# Nanobody variants against a replication protein A OB fold

The target is the replication protein A 70 kDa DNA-binding subunit B/D first OB fold domain-containing protein from Panicoideae.

Target sequence: MGDILIPSLMVGDCSHSLCVRASRLWEFLDPQDDSRLLHTDLVLLDEEKNSIHAQIYPPLCQQFSALLDEGAVYNLKYFLVRKANRFYKPVENCNMISFTKWTTVEVVLQIPPAFPVCTYNLTPIE

Starting nanobody, numbered sequentially along the chain: EVQLVESGGGLVQPGRSLTLSCAASGFTVEDYALGWYRQAPGKQRELVAAIMARFPTYADSVKGRFTISRDNAKNSIYLQMNSLRPEDTALYYCARLVNLRDNDEVDYWGQGTQVTVSS

Predicted starting complex, target first:
């Protein structure tokens, strides 16, 4: 229990916390109605440059968008780990994170100096 | 091997109570999101209740009547069902969840236990 690195996450396990940078943050809109948000997405990086995709679905998007700034570092708890989407993979990781209504997002003020800014070789976001 | 084994189903009269149990093996229940689903004849399987860490959640149709709980020492979860109604008649499944958005995000299912609420 406690903070772990992204590769140690296991599908279904909700007992751990992560210290990660929100490297990318974007909204995925309905292609037929650009006023309708389908989900909010993130690329998260840990201090060893591992990356993972995360998704937030309505009705949770607004509450977490208010807490998350692109580039900031957070401690995350009470999230779920599942298999990454086959056709929508912003990063290479075979796992991804789903936010829950209990997910906590706490800003980290004492950021380790080696913390990466961006994941290299990201798949273009459409 | 991950296994989920339900028990405690049966025939009960409307207004009565029943407790379902789900014994888990192959993983520690405290570390995972677990829940109860039900499927009535001819209907889609639906989430009834789930528990993650210390946080329970319930379908609107059962709020105030059903209580999910977890016993870490017995590696089990329970569903206390009070004020049972005929529409609660279903096959009840224990499940390990990987998403709380809908029931398509379950990685392991139990075999199910039948609950029948009838006069």

All structures and binding outcomes here come from computation, not measurement.

## Asn99→Glu + Arg101→Trp

Does the Asn99→Glu + Arg101→Trp variant gain or lose predicted affinity? It loses a great deal. In the parent's CDR3, Asn99 grazes target Leu80, Arg82 and Ser98, while Arg101 rests against target Tyr57. The variant cannot be placed reliably on the target, so neither change can be singled out.

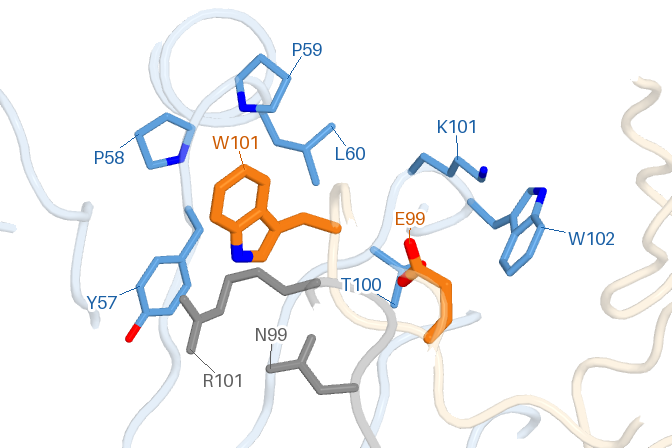
Asn99→Glu + Arg101→Trp near target Tyr57 and Trp102, with old side chains gray, new ones orange and target residues blue. These views use one predicted model apiece and draw its polar contacts as dashes; the text counts only contacts that most of the models share.

## Leu97→Ile

Does Leu97→Ile weaken predicted binding? No, it strengthens it, and this variant becomes the parent. Leucine at this CDR3 position skims target Gly12 and Leu80, and isoleucine only Leu80. Nearby, binder Asn99 and Arg101 gain hydrogen bonds to target Ser98 and Tyr57, respectively, although Arg101 also nears the positive target Arg82 and binder Leu100 leaves target Thr100. The β-branched side chain may help indirectly by shaping the loop.

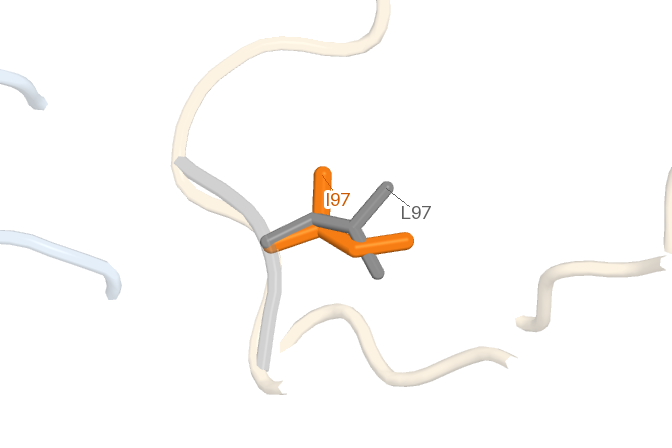
Leu97→Ile, with no target residue close enough to draw.

## Val98→Phe + Asp107→Met

Is binding expected to get worse or better with Val98→Phe + Asp107→Met? Much worse, most likely. The parent's CDR3 sets Val98 against target Val11, Gly12 and Arg82, while Asp107 just reaches Val11. No dependable binding geometry emerges for the variant. A phenyl ring may be too bulky for valine's place, but the methionine could also contribute.

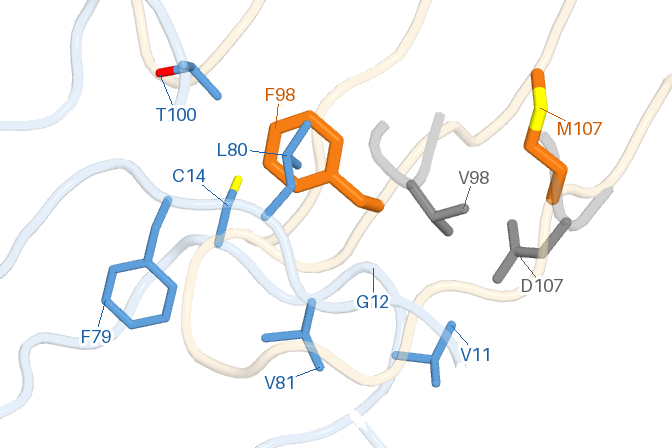
Val98→Phe + Asp107→Met laid onto the parent's pose, near target Val11, Gly12 and Leu80.

## Arg101→Tyr

Does Arg101→Tyr raise or lower predicted affinity? It lowers it. Arginine in CDR3 lies against target Tyr57 and hydrogen-bonds to it. Tyrosine instead meets target Leu60 and Thr100 and bonds to the backbone of target Lys101. Binder Asp102 takes over contact with Tyr57, and binder Asn99 loses its bond to target Ser98. This rearrangement seems to cost more than is saved by removing a positive charge near target Arg82.

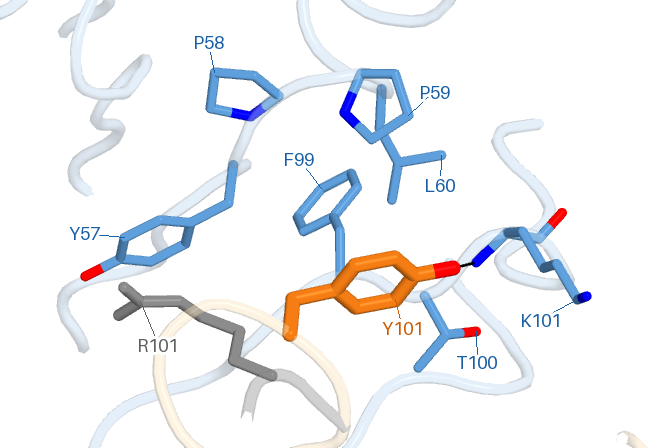
Arg101→Tyr among target Tyr57, Leu60, Thr100 and Lys101.

## Arg54→Glu

Does Arg54→Glu weaken modelled binding? Yes, severely. Arg54 in CDR2 hydrogen-bonds to target Tyr78, and with glutamate the nanobody finds no convincing position. A shorter, oppositely charged side chain probably cannot stand in for arginine here.

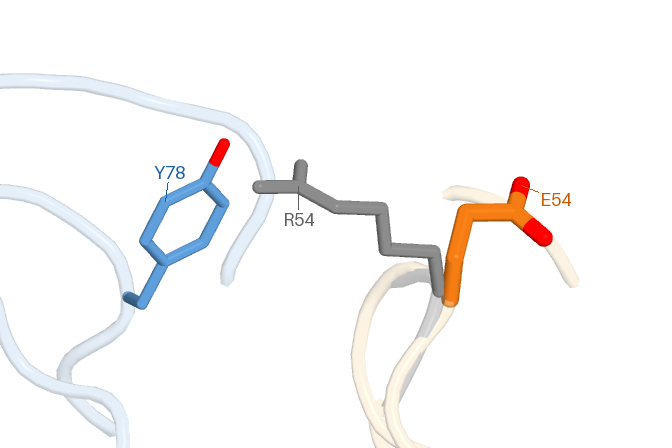
Arg54→Glu laid onto the parent's pose, beside target Tyr78.

## Phe55→Tyr

Can you tell whether predicted binding gets worse or better with Phe55→Tyr? Far worse. Phe55 in CDR2 nestles against target Tyr78 and Trp102, whereas the variant's placement is uncertain. Tyrosine adds only a hydroxyl, which suggests that this aromatic patch lacks either the room or a hydrogen-bond partner for it.

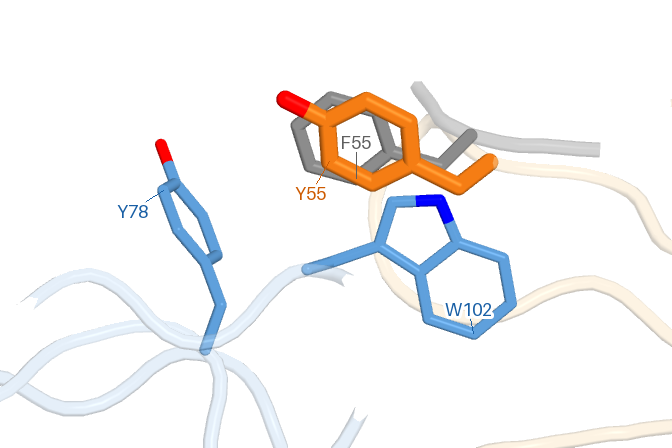
Phe55→Tyr beside target Tyr78 and Trp102.

## Asp31→Asn + Thr57→Asp

Does the Asp31→Asn + Thr57→Asp variant gain or lose computed affinity? It gains, and both changes carry forward. In CDR1, Asn31 keeps the backbone hydrogen bond to target Cys14 and the contact with Ser15, while removing a negative charge near target Asp13. In CDR2, Asp57 stays against target Trp102 and turns a hydrogen bond with target Lys101 into a salt bridge. Either electrostatic change could explain the gain, which comes despite binder Arg101 losing its bond to target Tyr57.

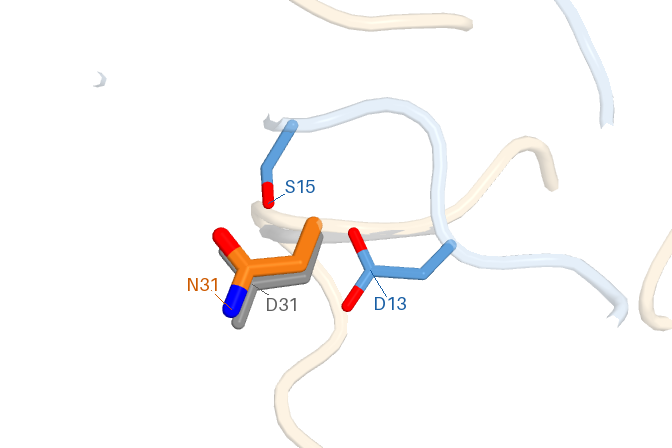
Asp31→Asn near target Asp13 and Ser15.

## Pro56→Thr

Does Pro56→Thr weaken predicted binding? No, it strengthens it, so Thr56 joins the parent. Both residues at this CDR2 position only brush target Trp102, and the contacts do not explain the gain.

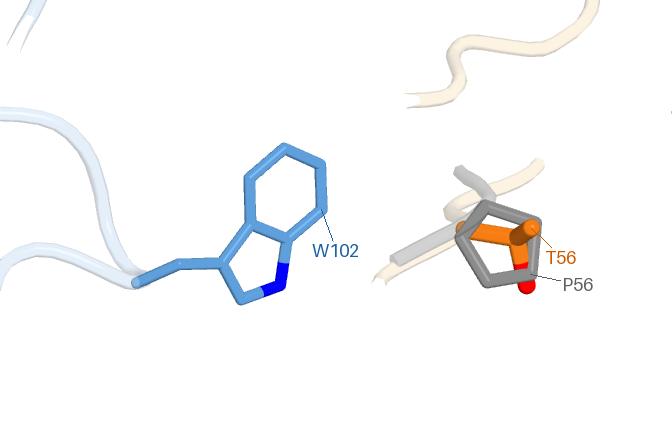
Pro56→Thr near target Trp102.

## Arg54→Asp + Val98→Ala

Should we expect worse or better binding with Arg54→Asp + Val98→Ala? Much worse, most likely. In CDR2, Asp54 loses arginine's hydrogen bond to target Tyr78 and finds no lasting partner. In CDR3, valine's packing against target Arg82 dwindles to faint contacts with Leu80, Val81 and Arg82. Binder Met52 also loses target Phe79. Both shortened side chains plausibly share the blame.

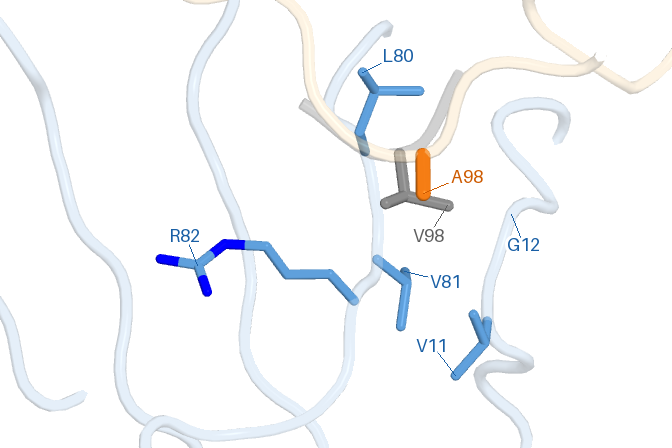
Val98→Ala near target Leu80, Val81 and Arg82.

## Asn31→Asp

Does the Asn31→Asp variant gain or lose predicted affinity? Neither; it is about unchanged, and the parent keeps Asn31. The backbone bond to target Cys14 and the contact with Ser15 persist, and restoring a negative charge near target Asp13 matters little. This points to binder Asp57 as the likelier source of the earlier paired gain.

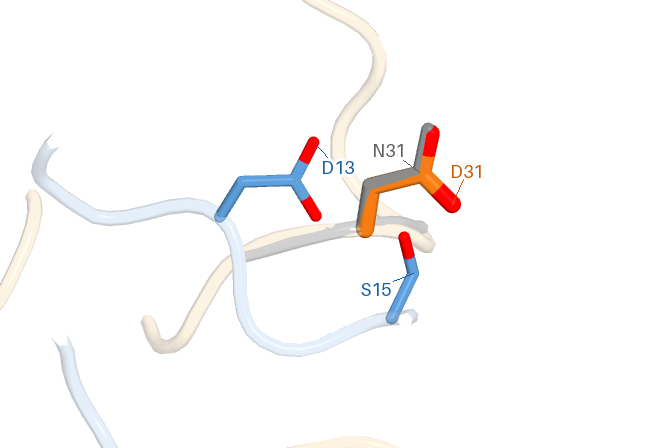
Asn31→Asp near target Asp13 and Ser15.

## Asp107→Glu

Does Asp107→Glu weaken modelled binding? No, it looks unaffected, and Asp107 stays. This CDR3 aspartate grazes target Val11, and the longer glutamate grazes Gly12 too. The same charge on the fringe of the interface presumably makes them interchangeable.

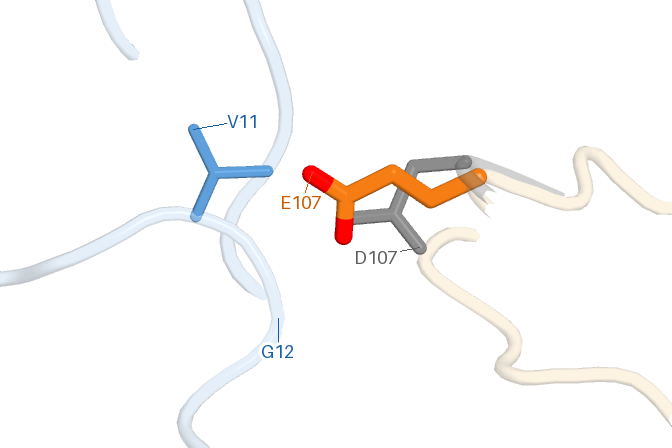
Asp107→Glu near target Val11 and Gly12.

## Thr56→Asn + Arg96→Lys

Does predicted binding get worse or better with Thr56→Asn + Arg96→Lys? Worse, most likely. Before and after, CDR2 position 56 only skims target Trp102, and CDR3 position 96 only skims target Val11. These contacts reveal neither the cause nor which change is responsible.

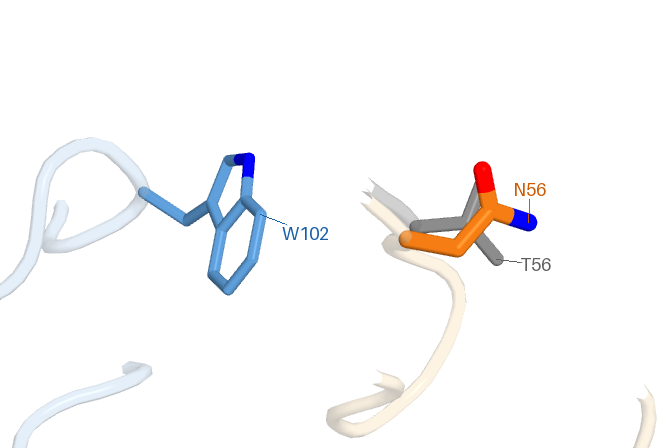
Thr56→Asn near target Trp102.

## Phe55→Val + Asp107→Gly

Does Phe55→Val + Asp107→Gly raise or lower computed affinity? It lowers it sharply, leaving no trustworthy model of the complex. The parent's Phe55 lies against target Tyr78 and Trp102, while its Asp107 hardly meets target Val11. Losing the ring is the likelier cause, though glycine could also loosen CDR3.

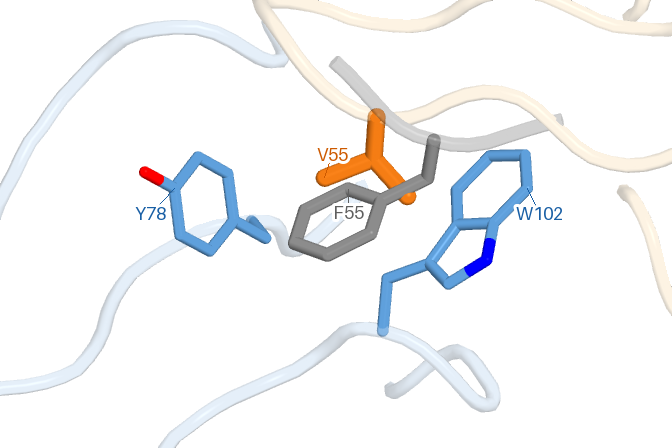
Phe55→Val beside target Tyr78 and Trp102.

## Met52→Val

Does Met52→Val weaken predicted binding? Yes, it does. This CDR2 methionine reaches target Cys14, Tyr78, Phe79, Leu80, Thr100 and Trp102, whereas valine retains only Cys14 and Trp102. A long, flexible side chain apparently fills this largely hydrophobic site better than a short, branched one.

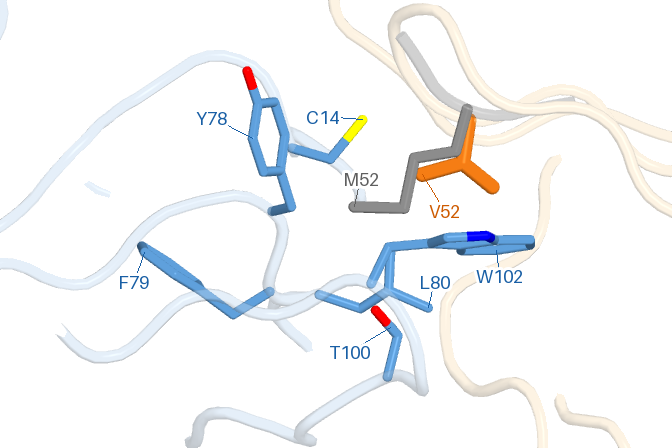
Met52→Val among target Cys14, Tyr78, Phe79, Leu80, Thr100 and Trp102.

## Ala50→Pro + Arg101→His

Is binding expected to get worse or better with Ala50→Pro + Arg101→His? Better, most likely, and this variant becomes the parent. In CDR2, Ala50 has no consistent partner, but proline rests against target Trp102, which binder Leu100 gives up. In CDR3, His101 keeps arginine's packing against target Tyr57 with a smaller, mostly neutral side chain. Either change, or both, may supply the gain.

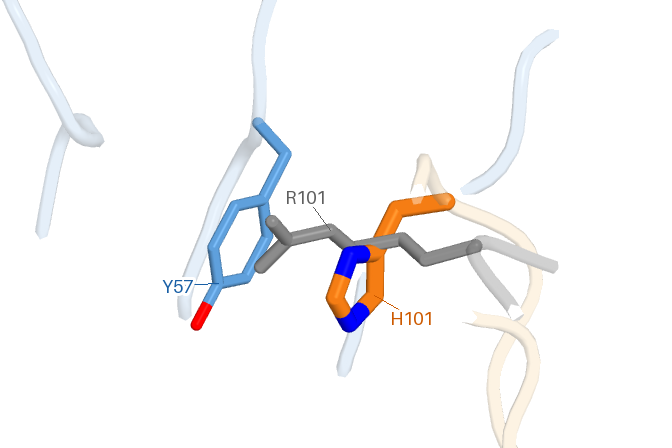
Arg101→His beside target Tyr57.

## Tyr32→Lys

Does the Tyr32→Lys variant gain or lose predicted affinity? It loses affinity. Tyrosine in CDR1 covers target Gly12 and Asp13. Lysine keeps the Gly12 contact, forms a salt bridge with Asp13 and bonds to the backbone of target Val11. However, binder Asn31 loses target Ser15, and binder Pro50 loses target Trp102. The new polar bonds may not repay the lost packing and the cost of stripping water from charged groups.

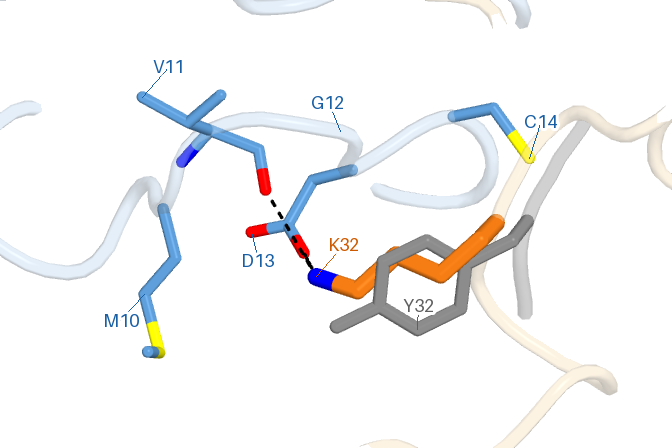
Tyr32→Lys near target Val11, Gly12 and Asp13.

## What this target wants from a binder

The best design carries Asp31→Asn + Ala50→Pro + Pro56→Thr + Thr57→Asp + Leu97→Ile + Arg101→His and is predicted to bind far better than the start.

Its sequence: EVQLVESGGGLVQPGRSLTLSCAASGFTVENYALGWYRQAPGKQRELVAPIMARFTDYADSVKGRFTISRDNAKNSIYLQMNSLRPEDTALYYCARIVNLHDNDEVDYWGQGTQVTVSS

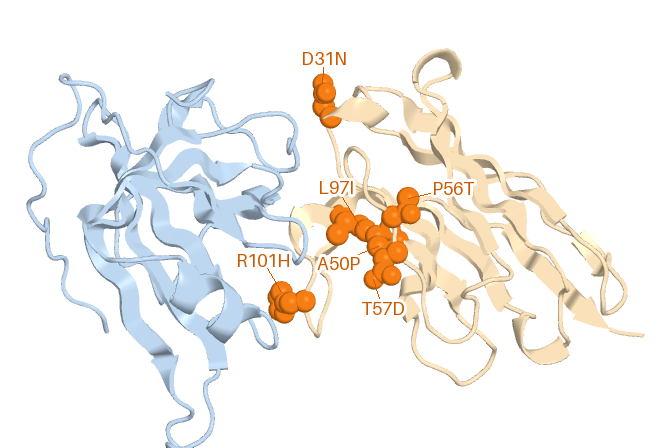
The final complex, with the target pale blue, the binder pale orange and side chains that differ from the start as orange spheres.

The predictions favor a hydrophobic CDR2 surface against target Tyr78 and Trp102, built on the long Met52 and the unsubstituted ring of Phe55, with an acidic residue at binder position 57 facing target Lys101. In CDR1, they prefer tyrosine to lysine at 32, while 31 bonds through its backbone and accepts asparagine or aspartate.

In the favored CDR3, Val98 packs against target Arg82, Glu105 forms a salt bridge with that arginine, Asn99 bonds to target Ser98 and Leu100 meets target Leu80. Binder Ile97 and Thr56 help despite scant contact, and Pro50 and His101 are supported only as a pair.

The predictions argue against an acid at binder position 54, valine at 52, and tyrosine at 55 or 101. Paired changes also cast doubt on making Val98 larger or smaller. Extra polar bonds are no assurance of better predicted binding when they come at the expense of existing packing.